Side-chain replacements in a minibinder against a PknH-like protein

The starting design is a 68-residue minibinder with three helices, set against a PknH-like extracellular domain-containing protein from Micrococcaceae.

Target sequence: MVGQVRDSADRRLTVLPAVDITKTLDQTKTMLASIDVKPAECKELAAASAVPNVDGATMAIGMSTDAGTGAATALSLIAGLDQSLLGKVASSADQLAKCSSMTMTASGMEVSVTVKALQGVGSVPGVFAYRTDATLPDGRTQSTVTAQAVQQGVVLTSVASGGASEDDAVQRAGALLDSAAALVK

Starting design: LFVAFFLELLLTVYSAFRKKLLKKKKEGEISEEEVEKELRKMAGGNEPMFKVLKQMFKILRKVIKDNN

The predicted pose of the binder on its target:
Amino acid sequence: MVGQVRDSADRRLTVLPAVDITKTLDQTKTMLASIDVKPAECKELAAASAVPNVDGATMAIGMSTDAGTGAATALSLIAGLDQSLLGKVASSADQLAKCSSMTMTASGMEVSVTVKALQGVGSVPGVFAYRTDATLPDGRTQSTVTAQAVQQGVVLTSVASGGASEDDAVQRAGALLDSAAALVK
Amino acid sequence: LFVAFFLELLLTVYSAFRKKLLKKKKEGEISEEEVEKELRKMAGGNEPMFKVLKQMFKILRKVIKDNN
């Protein structure tokens, strides 16, 4: 299904191999278990909701890149999550408003993250969208735009970075989410 | 936020290594030693984070190479 989705330039997404996704998710779970989150009340947002229960759940990821502009957009579809996990996804917007600035630390590592909600992204009913600005341990920064929705029990997540401007990234994330939602119906 | 965090890291690795990832094989080989040094800097010396970033780089190298 994710390989049938097209980006805003009408290109098919390149599908990531499922075995590689599973391996990397396992490593991400290990990393997240070792971190400290400040404020501490935001740790559940970063840690407990960060690793879905994989029993019966499936995750597919596709991406599109533009070598000339540096624009990149990625999409994930998660199916088979139980109602408890879907509820946590649905409550992310409320928790995000409470945790718009976070610091994640572990031995030698510090990542700071700020999150700002965005309006008017895409057209999927109930879409939740935001901009994330992260500062990595070596001081480099990364900005992304995320749009997320739940449709027919499927969690749809689109993330965009790079390109001509933030407005371009917002448009790309919204358009990709819309395209994915049309296929899930 | 987990799925967004995973995708955000993936795109972060892409942004950091975009030029190396877009190199065709015959235009020059990627120095794995240089890539690992950069990944360790990005991870601040944290081994679990380094492992995640390294795996993401491997995925991106595979995916982009197959479509170039």

All structures and binding changes described here are a computational model's predictions, not experimental observations.

Helix 1 supplies much of the interface. Binder F2, F5 and F6 rest against the target helix bearing L25 and T28, while binder V3, L7 and L11 lie on strands that include target I78, I61 and V159. Binder E8 hydrogen bonds to target T132 and T146. Helix 2 reaches the target around L136 and R140, and helix 3 runs along target M31, T24 and D20 toward T14. Every replacement is made in the binder and compared with the best design so far.

Design 1. The replacement is I to L at position 59, in helix 3, where isoleucine lies against target L16 and D20. The calculation finds it about neutral, and I59 stays. Leucine touches the same residues, although binder M49 and V52 lose contact with target M31. The site appears to accept either branching pattern in an aliphatic side chain.

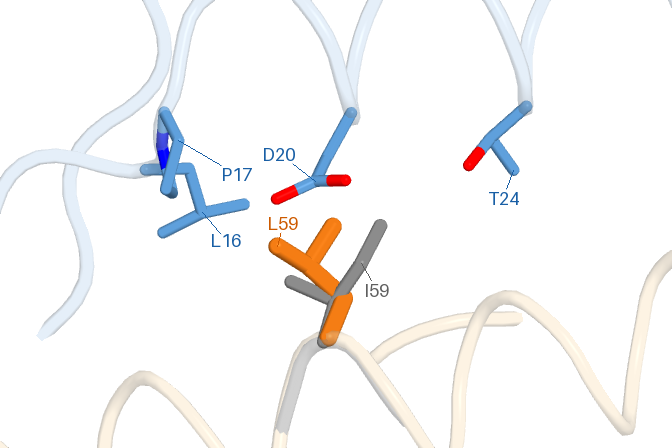
I to L at position 59 near target L16, P17, D20 and T24, with the old side chain gray, the new one orange and target residues blue. Here and below, any dashes link polar atoms that lie close in one sampled model; some don't hold up in repeat predictions, and the text doesn't count them.

Design 2. L to E at position 1 changes the N-terminal residue, which contacts target L45, L96 and Y130. This design ranks worse and is dropped. Glutamate trades those contacts for a hydrogen bond to target Q148, which may not repay the cost of placing a charge beside a largely nonpolar patch.

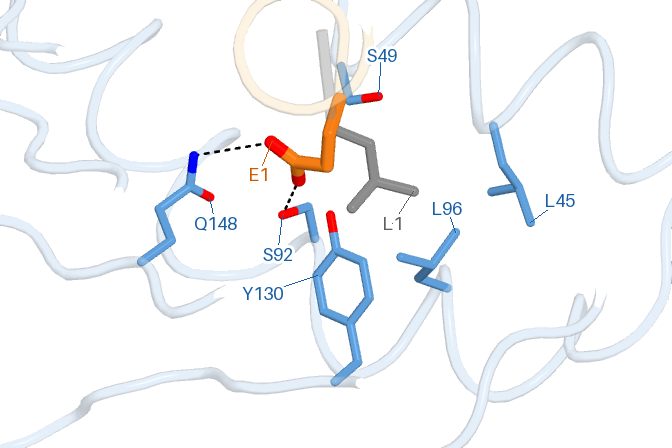
L to E at position 1, with target L45, L96, Y130 and Q148.

Design 3. A43, in helix 2, only grazes target G108, M109 and P137. A to G at position 43 is computed to be unfavorable, so alanine remains. Glycine keeps just a faint contact with M109, and among other shifts binder T12 leaves target L136. Since alanine touches so little, the cost may come from glycine loosening the helix.

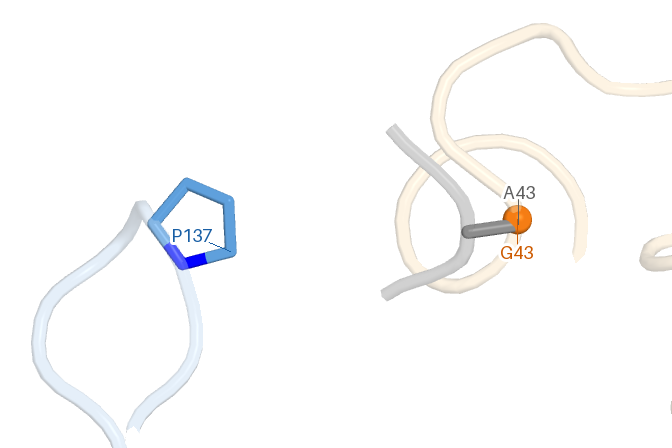
A to G at position 43, beside target P137.

Design 4. F to Y at position 2 adds a hydroxyl to a helix 1 ring nestled among target L25, T28, L32 and the stretch from S49 to P52. The change is predicted to be tolerated, with no clear gain, and is not kept. Tyrosine sits differently, against target A48, S49 and V89, so alternative packing may compensate for what is lost.

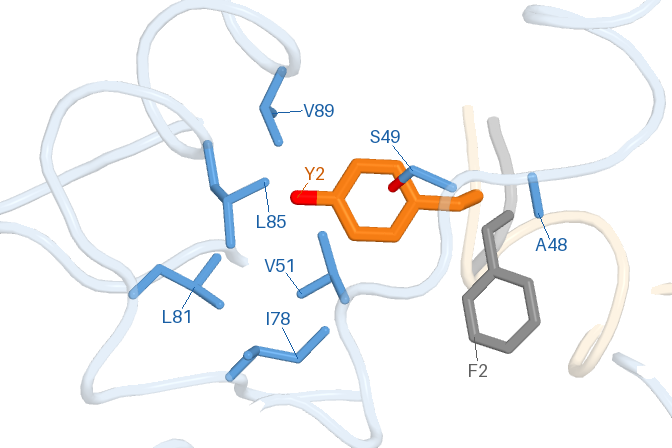
F to Y at position 2, with target A48, S49, V51 and V89.

Design 5. Y to F at position 14 removes the hydroxyl from a helix 1 ring resting on target T65 and A72. The design ranks about level, and Y14 stays. Phenylalanine preserves these contacts, suggesting that the hydroxyl contributes little.

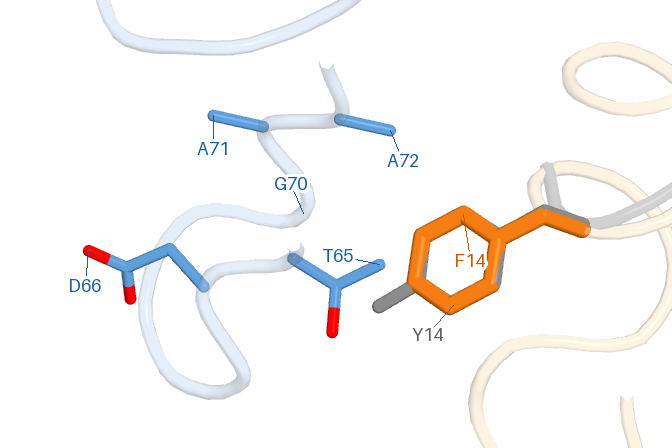
Y to F at position 14, with target T65, G70 and A72.

Design 6. F6, in helix 1, meets target T24, L25 and I61. With F to E at position 6, the design performs about equally in silico, and the starting design remains the best so far. Glutamate lies against target L25, T28 and A50, while the binder's N-terminal residues rearrange their contacts. These shifts do not clearly explain why a charge is accepted here.

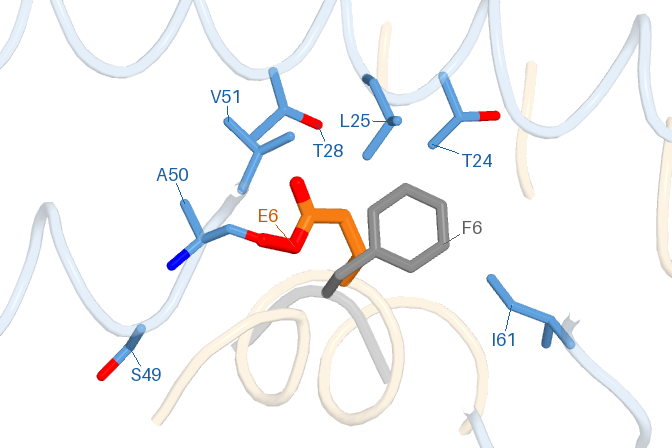
F to E at position 6, with target T24, L25, T28, A50 and I61.

Design 7. I to E at position 59 returns to the isoleucine beside target L16 and D20. It is predicted to be severely damaging and is discarded. The model cannot place this binder reliably, so there are no new contacts to interpret. Unlike leucine, glutamate would bring a negative charge close to D20 and cover L16 poorly, a plausible cause.

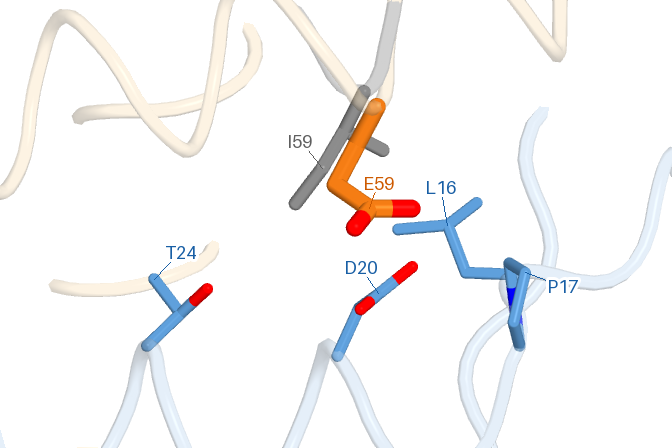
I to E at position 59, with target L16 and D20.

Design 8. N67, in the C-terminal tail, hydrogen bonds to target T14. N to L at position 67 is favored by the calculation, and this becomes the best design so far. Leucine packs against target T14, M63 and T65, while binder L10 gains M63 and binder F6 gains target I21. Covering the methionine and the threonine methyl groups seems worth more than the hydrogen bond.

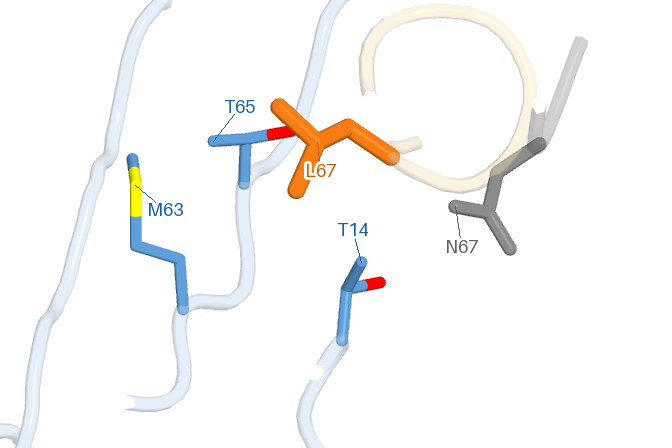
N to L at position 67, the old binder overlaid on the new pose, with target T14, M63 and T65.

Design 9. L to F at position 60 alters a helix 3 residue touching target M63. The design ranks better, and F60 is carried forward with L67. The ring stays on M63, which binder L10 and L67 no longer contact, and binder F6 gains target T28. Aromatic rings often pair well with methionine, and the larger side chain may fill this space more completely.

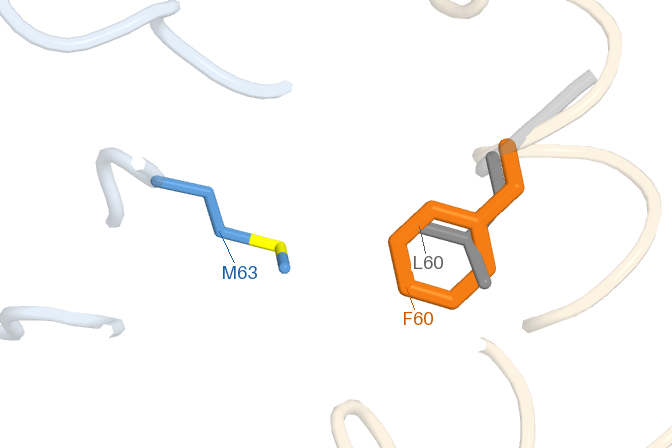
L to F at position 60, beside target M63.

Design 10. L22, late in helix 1, touches target A67. L to F at position 22 underperforms in silico and is set aside. The ring finds no partner beyond A67, and the backbone hydrogen bond to target T65 passes from binder N68 to L67. The extra bulk may disturb the tail without adding useful packing.

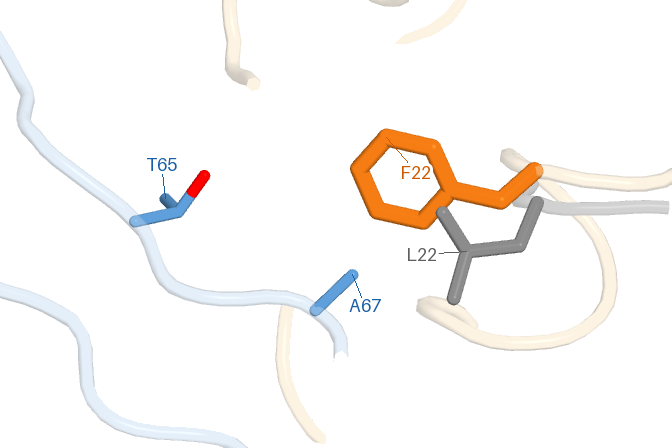
L to F at position 22, with target T65 and A67.

Design 11. The replacement is Q to I at position 55, where the helix 3 glutamine lies along target K23 and T24. The calculation disfavors it, so Q55 stays. Isoleucine keeps T24 but exchanges K23 for target Q27. This polar stretch probably suits a flexible polar side chain better than a branched hydrophobic one.

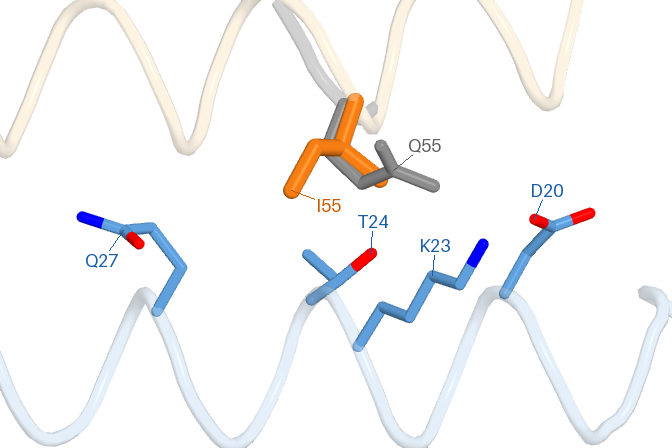
Q to I at position 55, with target K23, T24 and Q27.

Design 12. L1 now contacts target L45 and Y130. L to S at position 1 is predicted to be advantageous, and S1 joins F60 and L67 in the best design so far. Serine only brushes target L45, A46, S49, Y130 and Q148, while binder F2 gains target K29. Leucine's packing thus looks dispensable. Given the glutamate result, a small, uncharged residue may be what lets the helix end settle.

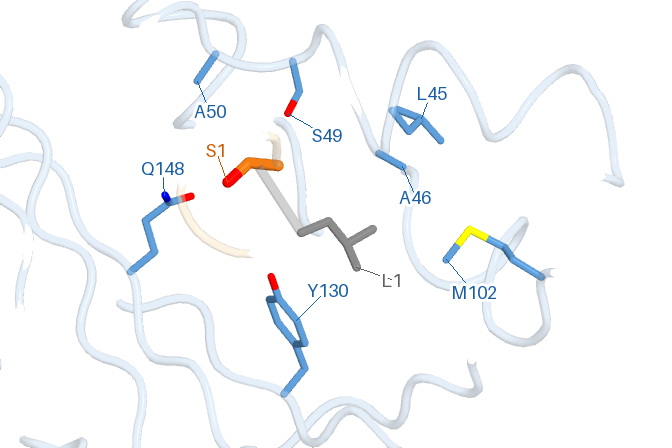
L to S at position 1, with target L45, A46, S49, Y130 and Q148.

Design 13. L to F at position 67 enlarges the tail residue resting on target T14 and T65. The design ranks far worse, and L67 is retained. No dependable binding arrangement emerges. Because leucine improved on asparagine here, the likely problem is the ring's size and rigidity rather than its nonpolar character.

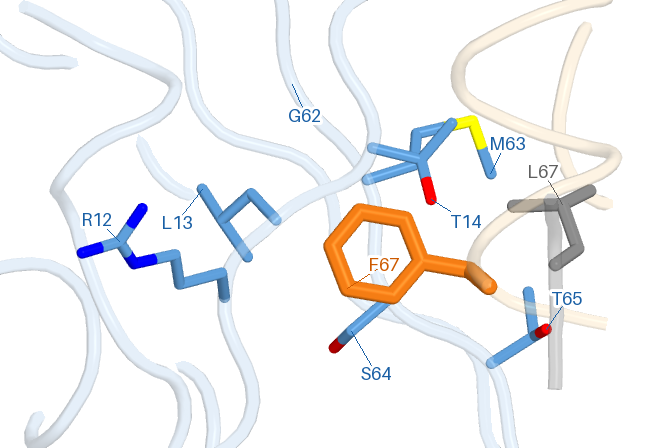
L to F at position 67, overlaid on the earlier pose, with target T14, M63 and T65.

Design 14. R18, in helix 1, hydrogen bonds to the backbone of target A67 and lies against target G70. R to G at position 18 is computed to be unfavorable and is dropped. Glycine makes no lasting contact, and the helix's other interactions shift, with binder E8 gaining target Y130 and binder F6 losing target I21. Both the missing anchor and a more flexible helix could contribute.

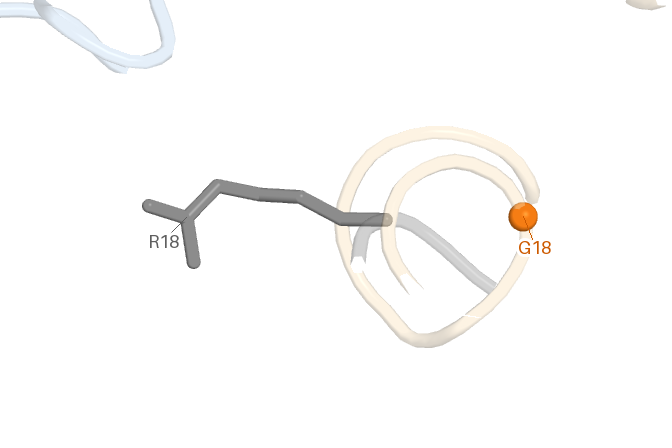
Close-up of R to G at position 18, the old binder overlaid on the new pose.

Design 15. G to P at position 45 changes the loop between helices 2 and 3, where glycine scarcely reaches target G108. The calculation strongly disfavors it, and G45 stays. The binder's placement becomes uncertain. Proline may forbid a backbone shape that this turn needs, next to binder N46 and its hydrogen bond to the backbone of target S107.

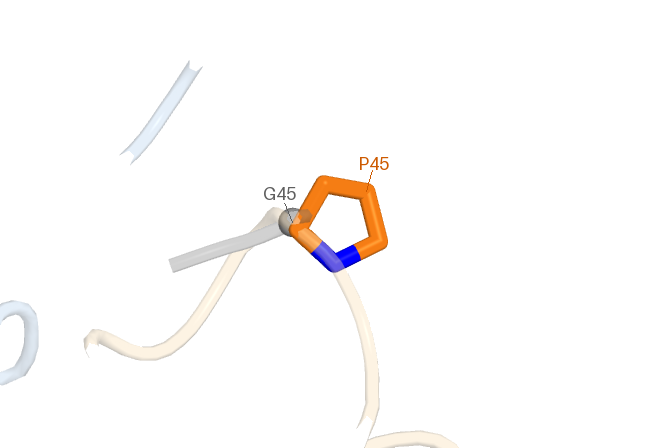
Close-up of G to P at position 45, overlaid on the earlier pose.

Design 16. L11, in helix 1, sits on target A72, V159, A160 and S161. L to A at position 11 underperforms by a wide margin in silico and is discarded. The prediction gives no trustworthy complex. Alanine is probably too short to reach this surface of small side chains, leaving a gap within the interface.

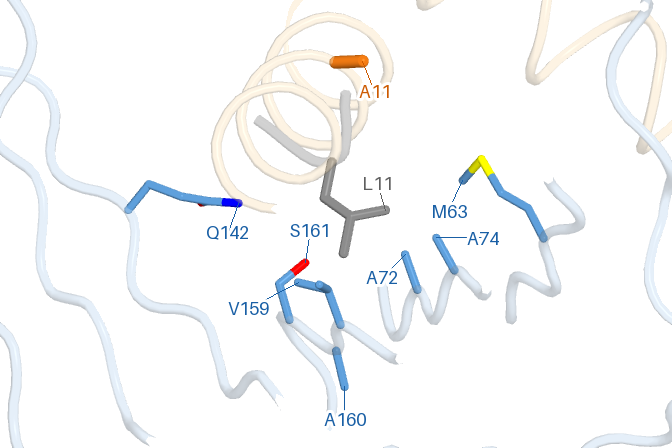
L to A at position 11, overlaid on the earlier pose, with target A72, V159, A160 and S161.

Design 17. M to Y at position 42 changes a helix 2 residue packed against target L136 and R140. It ranks worse, so methionine remains. Tyrosine only skims target M109 and R140, and binder T12 also loses L136. Despite new hydrogen bonds elsewhere, the rigid ring seems a poorer fit than the flexible methionine.

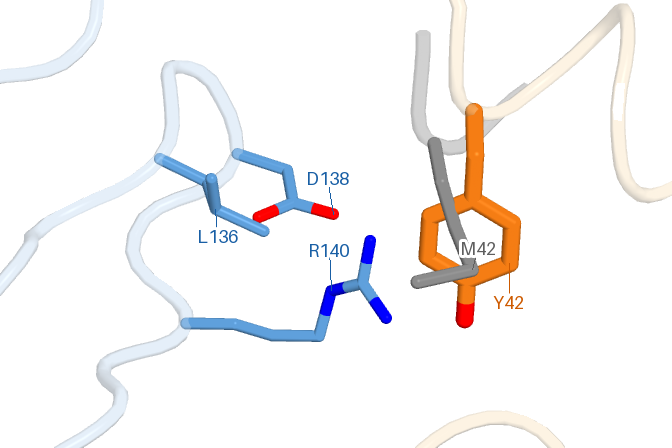
M to Y at position 42, with target L136, D138 and R140.

Design 18. L7, in helix 1, now contacts target I61, T157 and V159. L to W at position 7 is predicted to be damaging and is not kept. Tryptophan touches target I61, A74 and V159, while binder F2 loses target T28, K29 and L32. The bulky ring may push the start of the helix out of place.

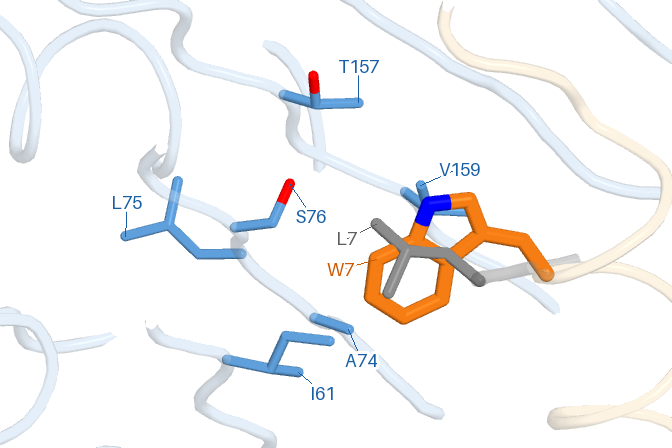
L to W at position 7, with target I61, A74, T157 and V159.

The best design overall is design 12, combining L to S at position 1, L to F at position 60 and N to L at position 67. It ranks far better than the starting design, and its interface is predicted with confidence.

Final design: SFVAFFLELLLTVYSAFRKKLLKKKKEGEISEEEVEKELRKMAGGNEPMFKVLKQMFKIFRKVIKDLN

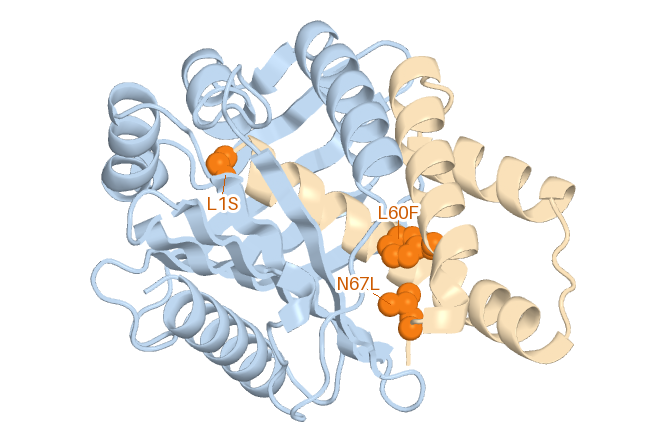
The final complex, with the target pale blue, the binder pale orange and side chains that differ from the start as orange spheres.

The predictions favor a binder whose first helix lays well-fitted nonpolar side chains on the target's strands: leucine at position 11 over A72 and V159, and leucine rather than tryptophan at position 7. Binder F2, V3, F5 and E8 also form much of the modelled interface, though V3, F5 and E8 were never varied. Position 2 accepts either tested aromatic residue, as does position 14, and position 6 even accepts glutamate.

At the binder's other end, the calculation prefers phenylalanine at position 60 against target M63, leucine at 67 against target T14 and T65, and isoleucine or leucine at 59 against target L16. Around the edges it favors a small, uncharged residue at position 1, arginine at 18, methionine at 42 and glutamine at 55.

The predictions argue against glutamate at binder positions 1 and 59, bulky rings at 7, 22, 42 and 67, glycine at helical positions 18 and 43, proline in the turn at 45, and trimming L11 to alanine.